Biochemist: We have a nanobody designed against an antibiotic biosynthesis monooxygenase from Actinomycetes, possibly just one domain of it.

The target sequence is: MYTFINRFTVSGDAAEFEGLLGKITEYMSRQPGFRSYKLYRSSNDPKVYVETAEWDDGGSHKQAVGRDGFRALVGPVMKLATAEPGPFELVSQQVG

The starting nanobody is: EVQLVESGGGLVQPGGSLRLSCAASGYTLDNMSIGWYRQAPGKGREFVAAILPGDNTLYADSVKGRFTISRDNSKNTVYLQMNSLRAEDTAVYYCAALDLELFRYSYWGQGTQVTVSS

How does it sit?

Structural biologist: It spans a helix and neighbouring strands. Numbering is sequential along each chain, not by an antibody scheme. Binder S33, F47 and A50 gather around the target's helical M78, whose backbone hydrogen-bonds to binder Y37. In CDR3, L102 meets target F70, F103 meets target F4, and E101 forms a salt bridge with target K62. Every structure and every change in binding here comes from computation, not from laboratory measurement.

Biochemist: The first trial is I34K/L52F/E101Q, one edit in each CDR. What happens?

Structural biologist: It is predicted to weaken binding. Originally I34 grazes target M78, L52 rests against target G75, and E101 pairs with target K62. Glutamine gives up that charge attraction, but the variant cannot be placed reliably, so its contacts offer no explanation. The starting design remains the reference, the best so far.

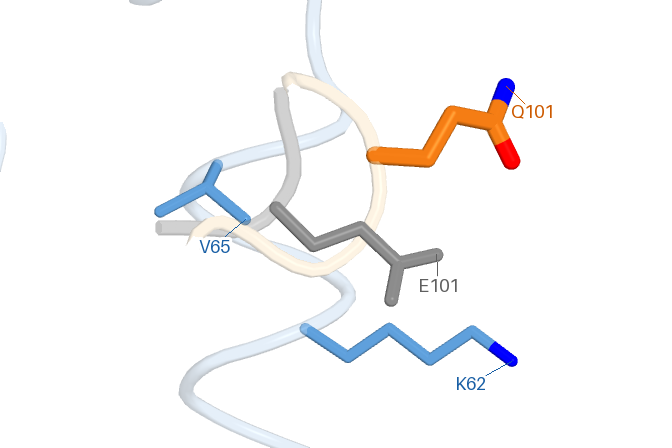
E101Q beside target K62 and V65, with the old side chain gray, the new one orange and the target's residues blue. These views use one predicted model apiece and draw its polar contacts as dashes; the description keeps to bonds found in a majority of the models.

Biochemist: What about L102I/S106I, both in CDR3?

Structural biologist: Weaker binding is predicted, again without a trustworthy pose. L102 lies against target F70 in the reference, and S106 hydrogen-bonds to the backbone of target A83. Isoleucine has no hydroxyl to offer, which may matter, but the edits cannot be separated.

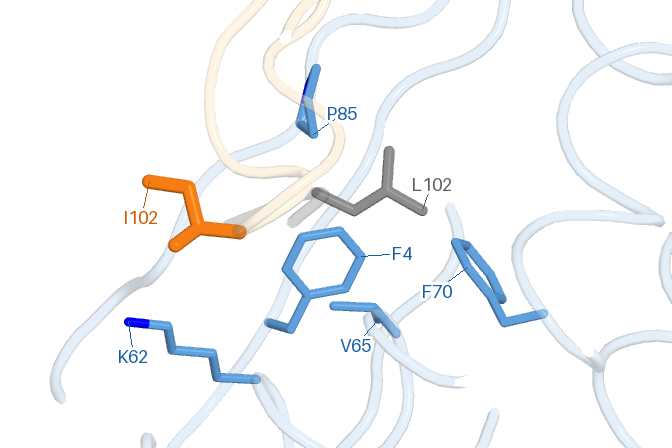
L102I near target F4, V65 and F70, with the variant laid onto the earlier design's pose.

Biochemist: Next is S33N/L100I/Y105K, in CDR1 and CDR3.

Structural biologist: This is predicted to strengthen binding and becomes the reference. S33 touches target M78, whereas N33 meets target G75 and hydrogen-bonds to the backbone of target R71. I100 settles against target V74, which leucine only skims, while position 105 stays at the fringe of target P85. The longer polar side chain and closer hydrophobic fit could both contribute.

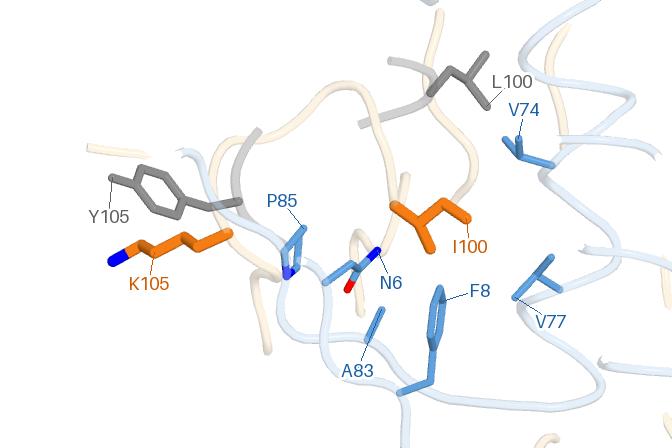
L100I and Y105K near target V74, V77 and P85, with the old binder laid onto the new pose.

Biochemist: How does L58F in CDR2 fare with L102I?

Structural biologist: The pair is predicted to weaken binding sharply. Both leucines are now marginal contacts. F58 reaches target G75, P76 and K79, and I102 reaches target F4, V65, F70 and P85, but N33 loses its hydrogen bond to target R71. The added hydrophobic contact may come at the expense of fit elsewhere.

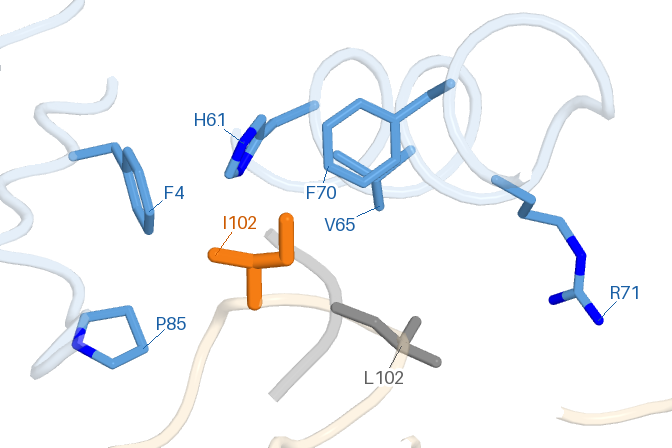
L102I among target F4, V65, F70 and P85.

Biochemist: And A50G/P53G in CDR2, together with F103Y?

Structural biologist: That is also predicted to weaken binding greatly. A50 touches target M78 and P53 touches target R71, and neither glycine keeps a lasting contact. Y103, like the phenylalanine, only brushes the target around F4. The glycines probably remove useful surface and loosen CDR2, so the reference stands.

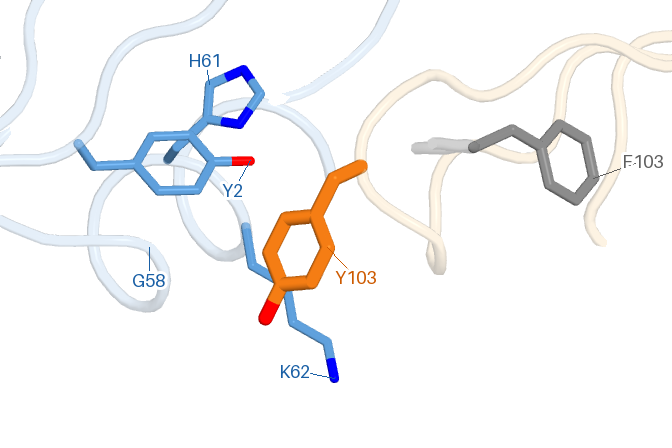
F103Y near target Y2, G58 and H61, with the old binder laid onto the new pose.

Biochemist: Suppose CDR3 takes the conservative pair D99N/I100L.

Structural biologist: Binding is predicted to weaken substantially. Position 99 has no persistent target contact either way, but L100 only skims target V74, where isoleucine fits closely. Binder N33 and P53 also lose their hold on target R71. Side-chain shape may matter here, although an indirect effect of D99N is possible.

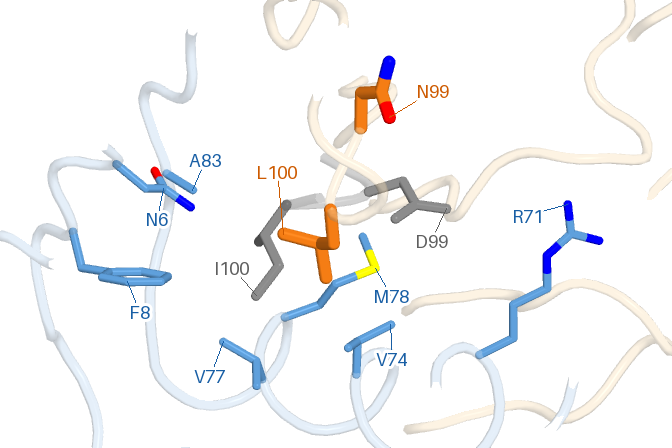
I100L and D99N, with target R71, V74, V77 and M78.

Biochemist: What does L102A/F103G do in that loop?

Structural biologist: It is predicted to strengthen binding, and both edits carry forward. The large side chains make only glancing contacts. Now A102 rests on target V65, G103 lies lightly by target F4 and P85, and binder I100 gains target M78, although S106 loses its bond to target A83. Removing bulk seems to let the loop settle closer.

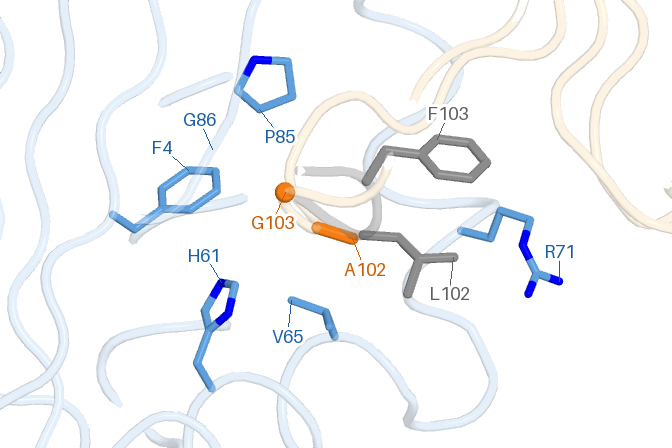
F103G and L102A near target F4, V65 and P85.

Biochemist: Then L52D in CDR2, with I100V/A102G?

Structural biologist: These are predicted to weaken binding. L52 covers target G75 and P76, a nonpolar patch with little to offer aspartate, and D52 disengages. V100 keeps target V74 but loses the isoleucine's reach to target G75, V77 and M78, along with a backbone bond to target N6. G102 only grazes target V65. Any of these losses could contribute.

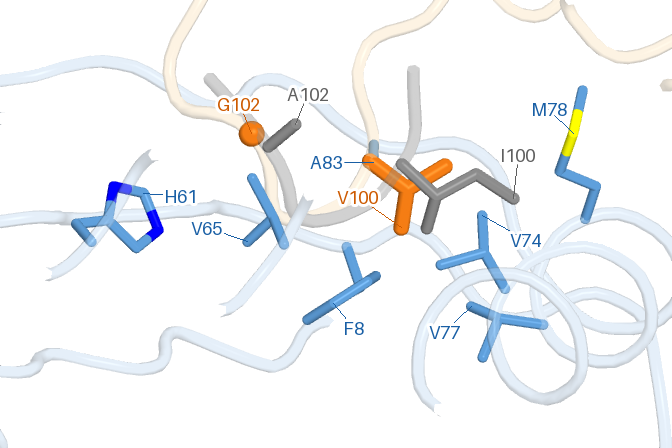
I100V and A102G, with target V65, V74, V77 and M78.

Biochemist: How about R104M/S106T, further along CDR3?

Structural biologist: The prediction is weaker binding. R104 sits near the like charge of target R71, while M104 lies against target V74, V77 and M78. T106 just reaches target A83, where serine has no stable contact. That sounds favorable, but the pose shifts and binder M32, N33 and L52 lose contacts, perhaps offsetting the gain. Neither edit is kept.

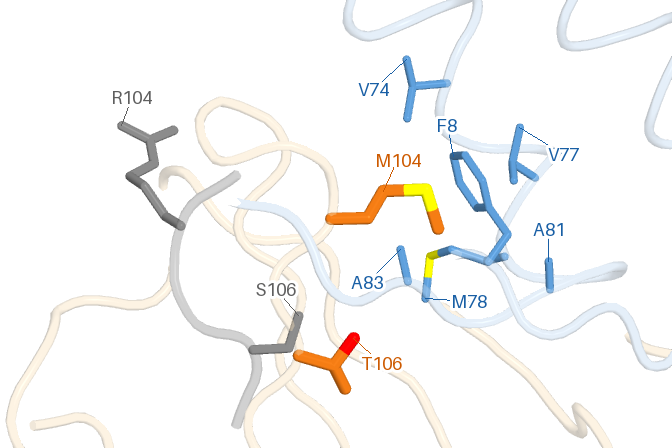
R104M and S106T near target V74, M78 and A83, with the old binder laid onto the new pose.

Biochemist: And P53W in CDR2 paired with S106T?

Structural biologist: This too is predicted to weaken binding. Tryptophan keeps the proline's contacts with target R71 and A72 and adds target D68, while T106 again only brushes target A83. Binder M32 and N33 lose their contacts with target R71, and I100 leaves target M78, which may outweigh the extra coverage.

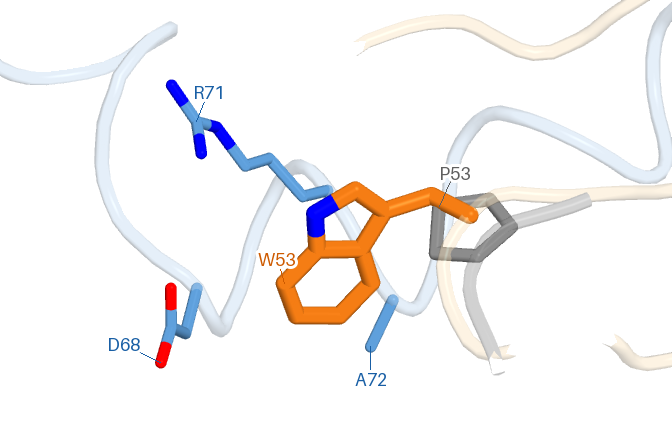
P53W against target D68, R71 and A72.

Biochemist: What if P53W is paired with R104M?

Structural biologist: Together they are predicted to strengthen binding, giving a new reference. W53 covers target D68, R71 and A72, and M104 exchanges a likely repulsion for nonpolar contact with target V74 and M78. The pose shifts, bringing binder I100 against target F70 and R71 while CDR1 loses its bonds to that arginine. Each edit fares worse beside S106T, so the company an edit keeps appears to matter.

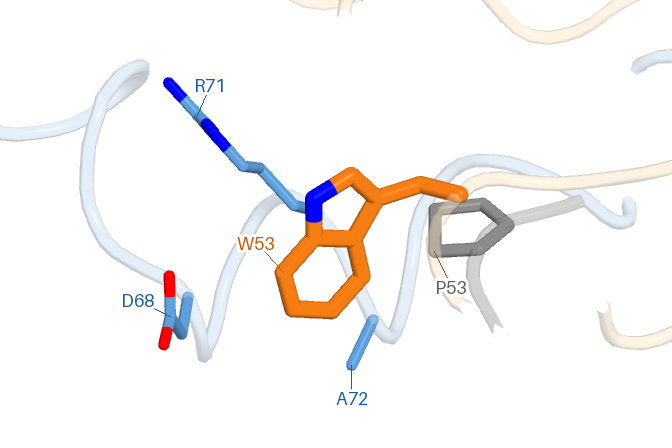
P53W with target D68, R71 and A72 around it.

Biochemist: Now CDR3 takes D99L/I100A/S106T.

Structural biologist: Predicted binding strengthens again, and all three are kept. Position 99 still makes no lasting contact. A100 retains target F70 and R71 but gives up target V74. Where serine only grazes target A83, T106 hydrogen-bonds to its backbone through both hydroxyl and main chain, and rests against target T82. Threonine suits extended strands, and the shifted pose may now let it pair, though its contribution is not isolated.

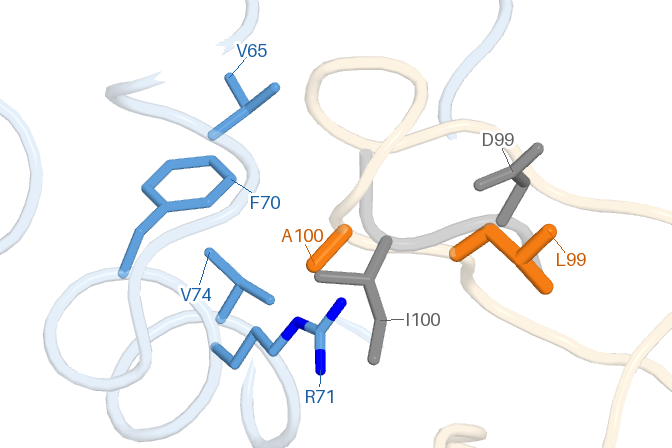
I100A and D99L, with target V65, F70, R71 and V74.

Biochemist: What comes of A97F/G103Y, also in CDR3?

Structural biologist: They are predicted to weaken binding markedly. Position 97 stays peripheral to target M78. Y103 keeps the glycine's backbone bond to target N6 and adds contacts with target F4, H61, V65 and P85. However, neighbouring M104 loses its own bond to target N6 and its contact with target I24, suggesting that bulk unseats the loop.

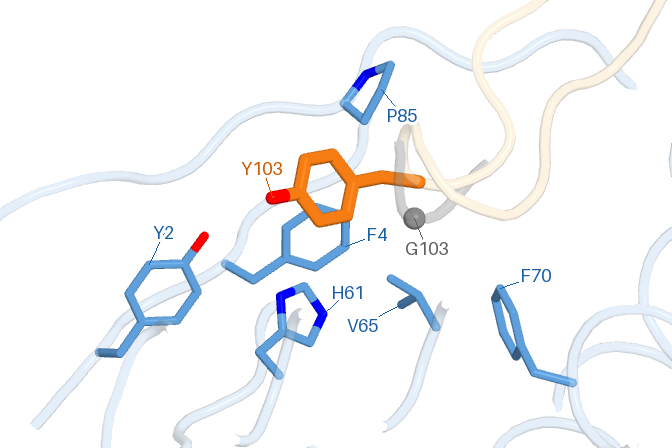
G103Y among target F4, H61, V65 and P85.

Biochemist: And I34F/W53E/K105S, across the CDRs?

Structural biologist: Much weaker binding is predicted. E53 forms a salt bridge with target R71, but gives up the tryptophan's broad cover of target D68, R71 and A72. Position 34 still grazes target M78, and 105 still meets target P85. An exposed charge pair may be a poor substitute for the ring, though the other edits could share responsibility.

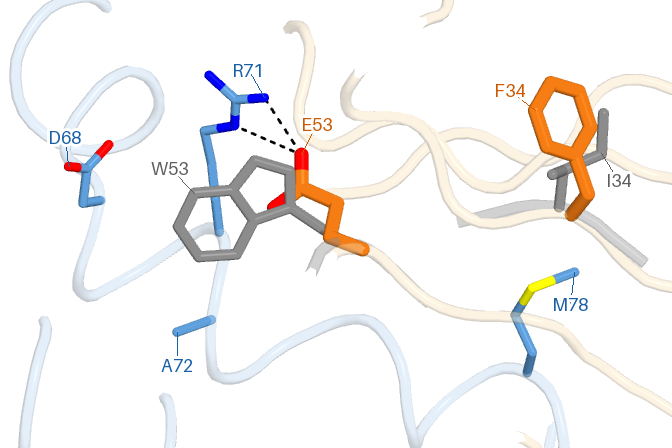
W53E and I34F, with target D68, R71, A72 and M78.

Biochemist: How does N33D/A50L/L52Y do in CDR1 and CDR2?

Structural biologist: It is predicted to weaken binding considerably. D33 gains a salt bridge with target R71 and a bond to the backbone of target G75, but loses the asparagine's contact with target M78. L50 and Y52 meet the same residues as their smaller predecessors, while binder F47 loses target M78 and Y37 loses target T82. Crowding along the helix is a plausible cause.

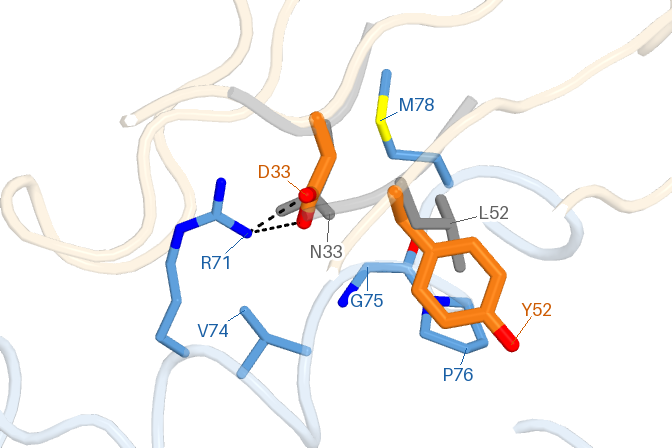
N33D and L52Y beside target R71, G75, P76 and M78.

Biochemist: What about A96M/E101M in CDR3?

Structural biologist: That pair is predicted to weaken binding. M96 reaches target M78 better than alanine does, but M101 merely leans on target R71, where glutamate forms a salt bridge. M104 also loses its backbone bond to target N6. The lost polar interactions probably outweigh the new contact.

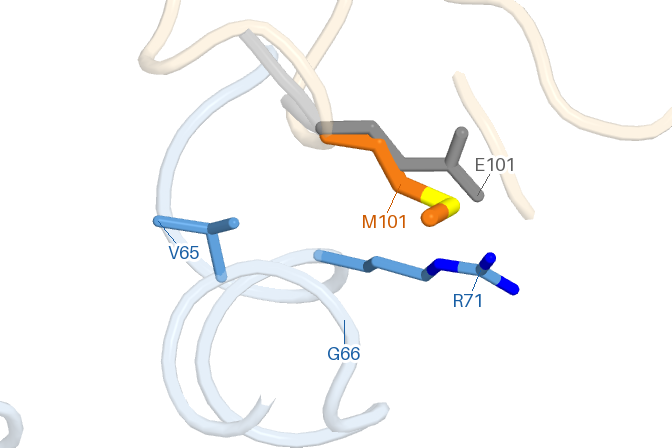
E101M near target V65, G66 and R71.

Biochemist: And G103D/T106V in the same loop?

Structural biologist: Binding is predicted to weaken. D103 hydrogen-bonds to target H61 but approaches the like charge of target E51, and M104 loses target N6 and I24, as it does beside Y103. V106 keeps the main-chain pairing with target A83 but lacks threonine's hydroxyl for the extra bond. Both could hurt, and the reference stays.

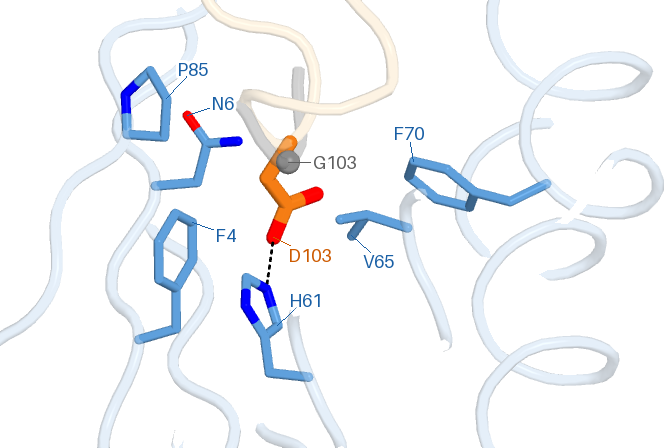
G103D among target F4, N6, H61 and V65.

Biochemist: Which design is best overall?

Structural biologist: The one carrying S33N/P53W/D99L/L100A/L102A/F103G/R104M/Y105K/S106T. It is predicted to bind far more strongly than the start, with a confidently modelled interface.

Its sequence is: EVQLVESGGGLVQPGGSLRLSCAASGYTLDNMNIGWYRQAPGKGREFVAAILWGDNTLYADSVKGRFTISRDNSKNTVYLQMNSLRAEDTAVYYCAALLAEAGMKTYWGQGTQVTVSS

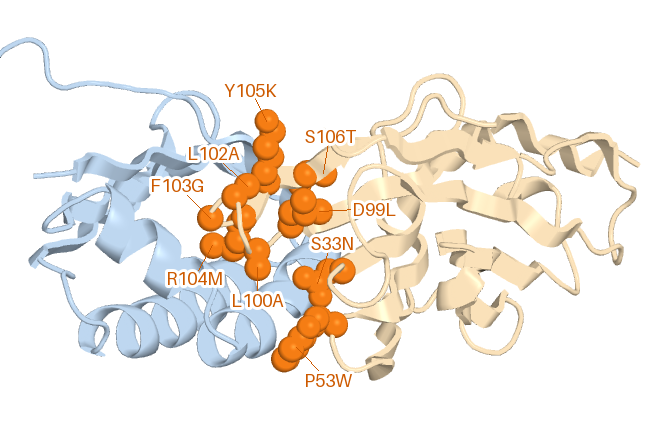
The whole final complex, with the target pale blue, the binder pale orange and side chains that differ from the start as orange spheres.

Biochemist: So what does this target want from a binder?

Structural biologist: The predictions favor a close fit to both helix and strands. Target M78 is surrounded by binder N33, Y37, F47, A50 and L98, with L52 covering target G75 and P76. Around target R71, they favor a broad aromatic at binder 53 and an acid at 101.

In CDR3, they favor small residues at 100 and 102 in this pose, glycine at 103, and a flexible hydrophobic side chain at 104. That arrangement lets the backbone bond to target N6 while M104 nestles among target F8, I24, F70, V74 and V77. Threonine at 106 pairs with target A83.

They disfavor designs with bulk or charge at binder 103, glycines at 50 and 53, bulkier residues at 50 and 52, or acids at 33, 52 and 53, even where a new salt bridge forms. Since every trial combines edits, these are preferences of combinations, and extra contacts at one position need weighing against what its neighbours lose.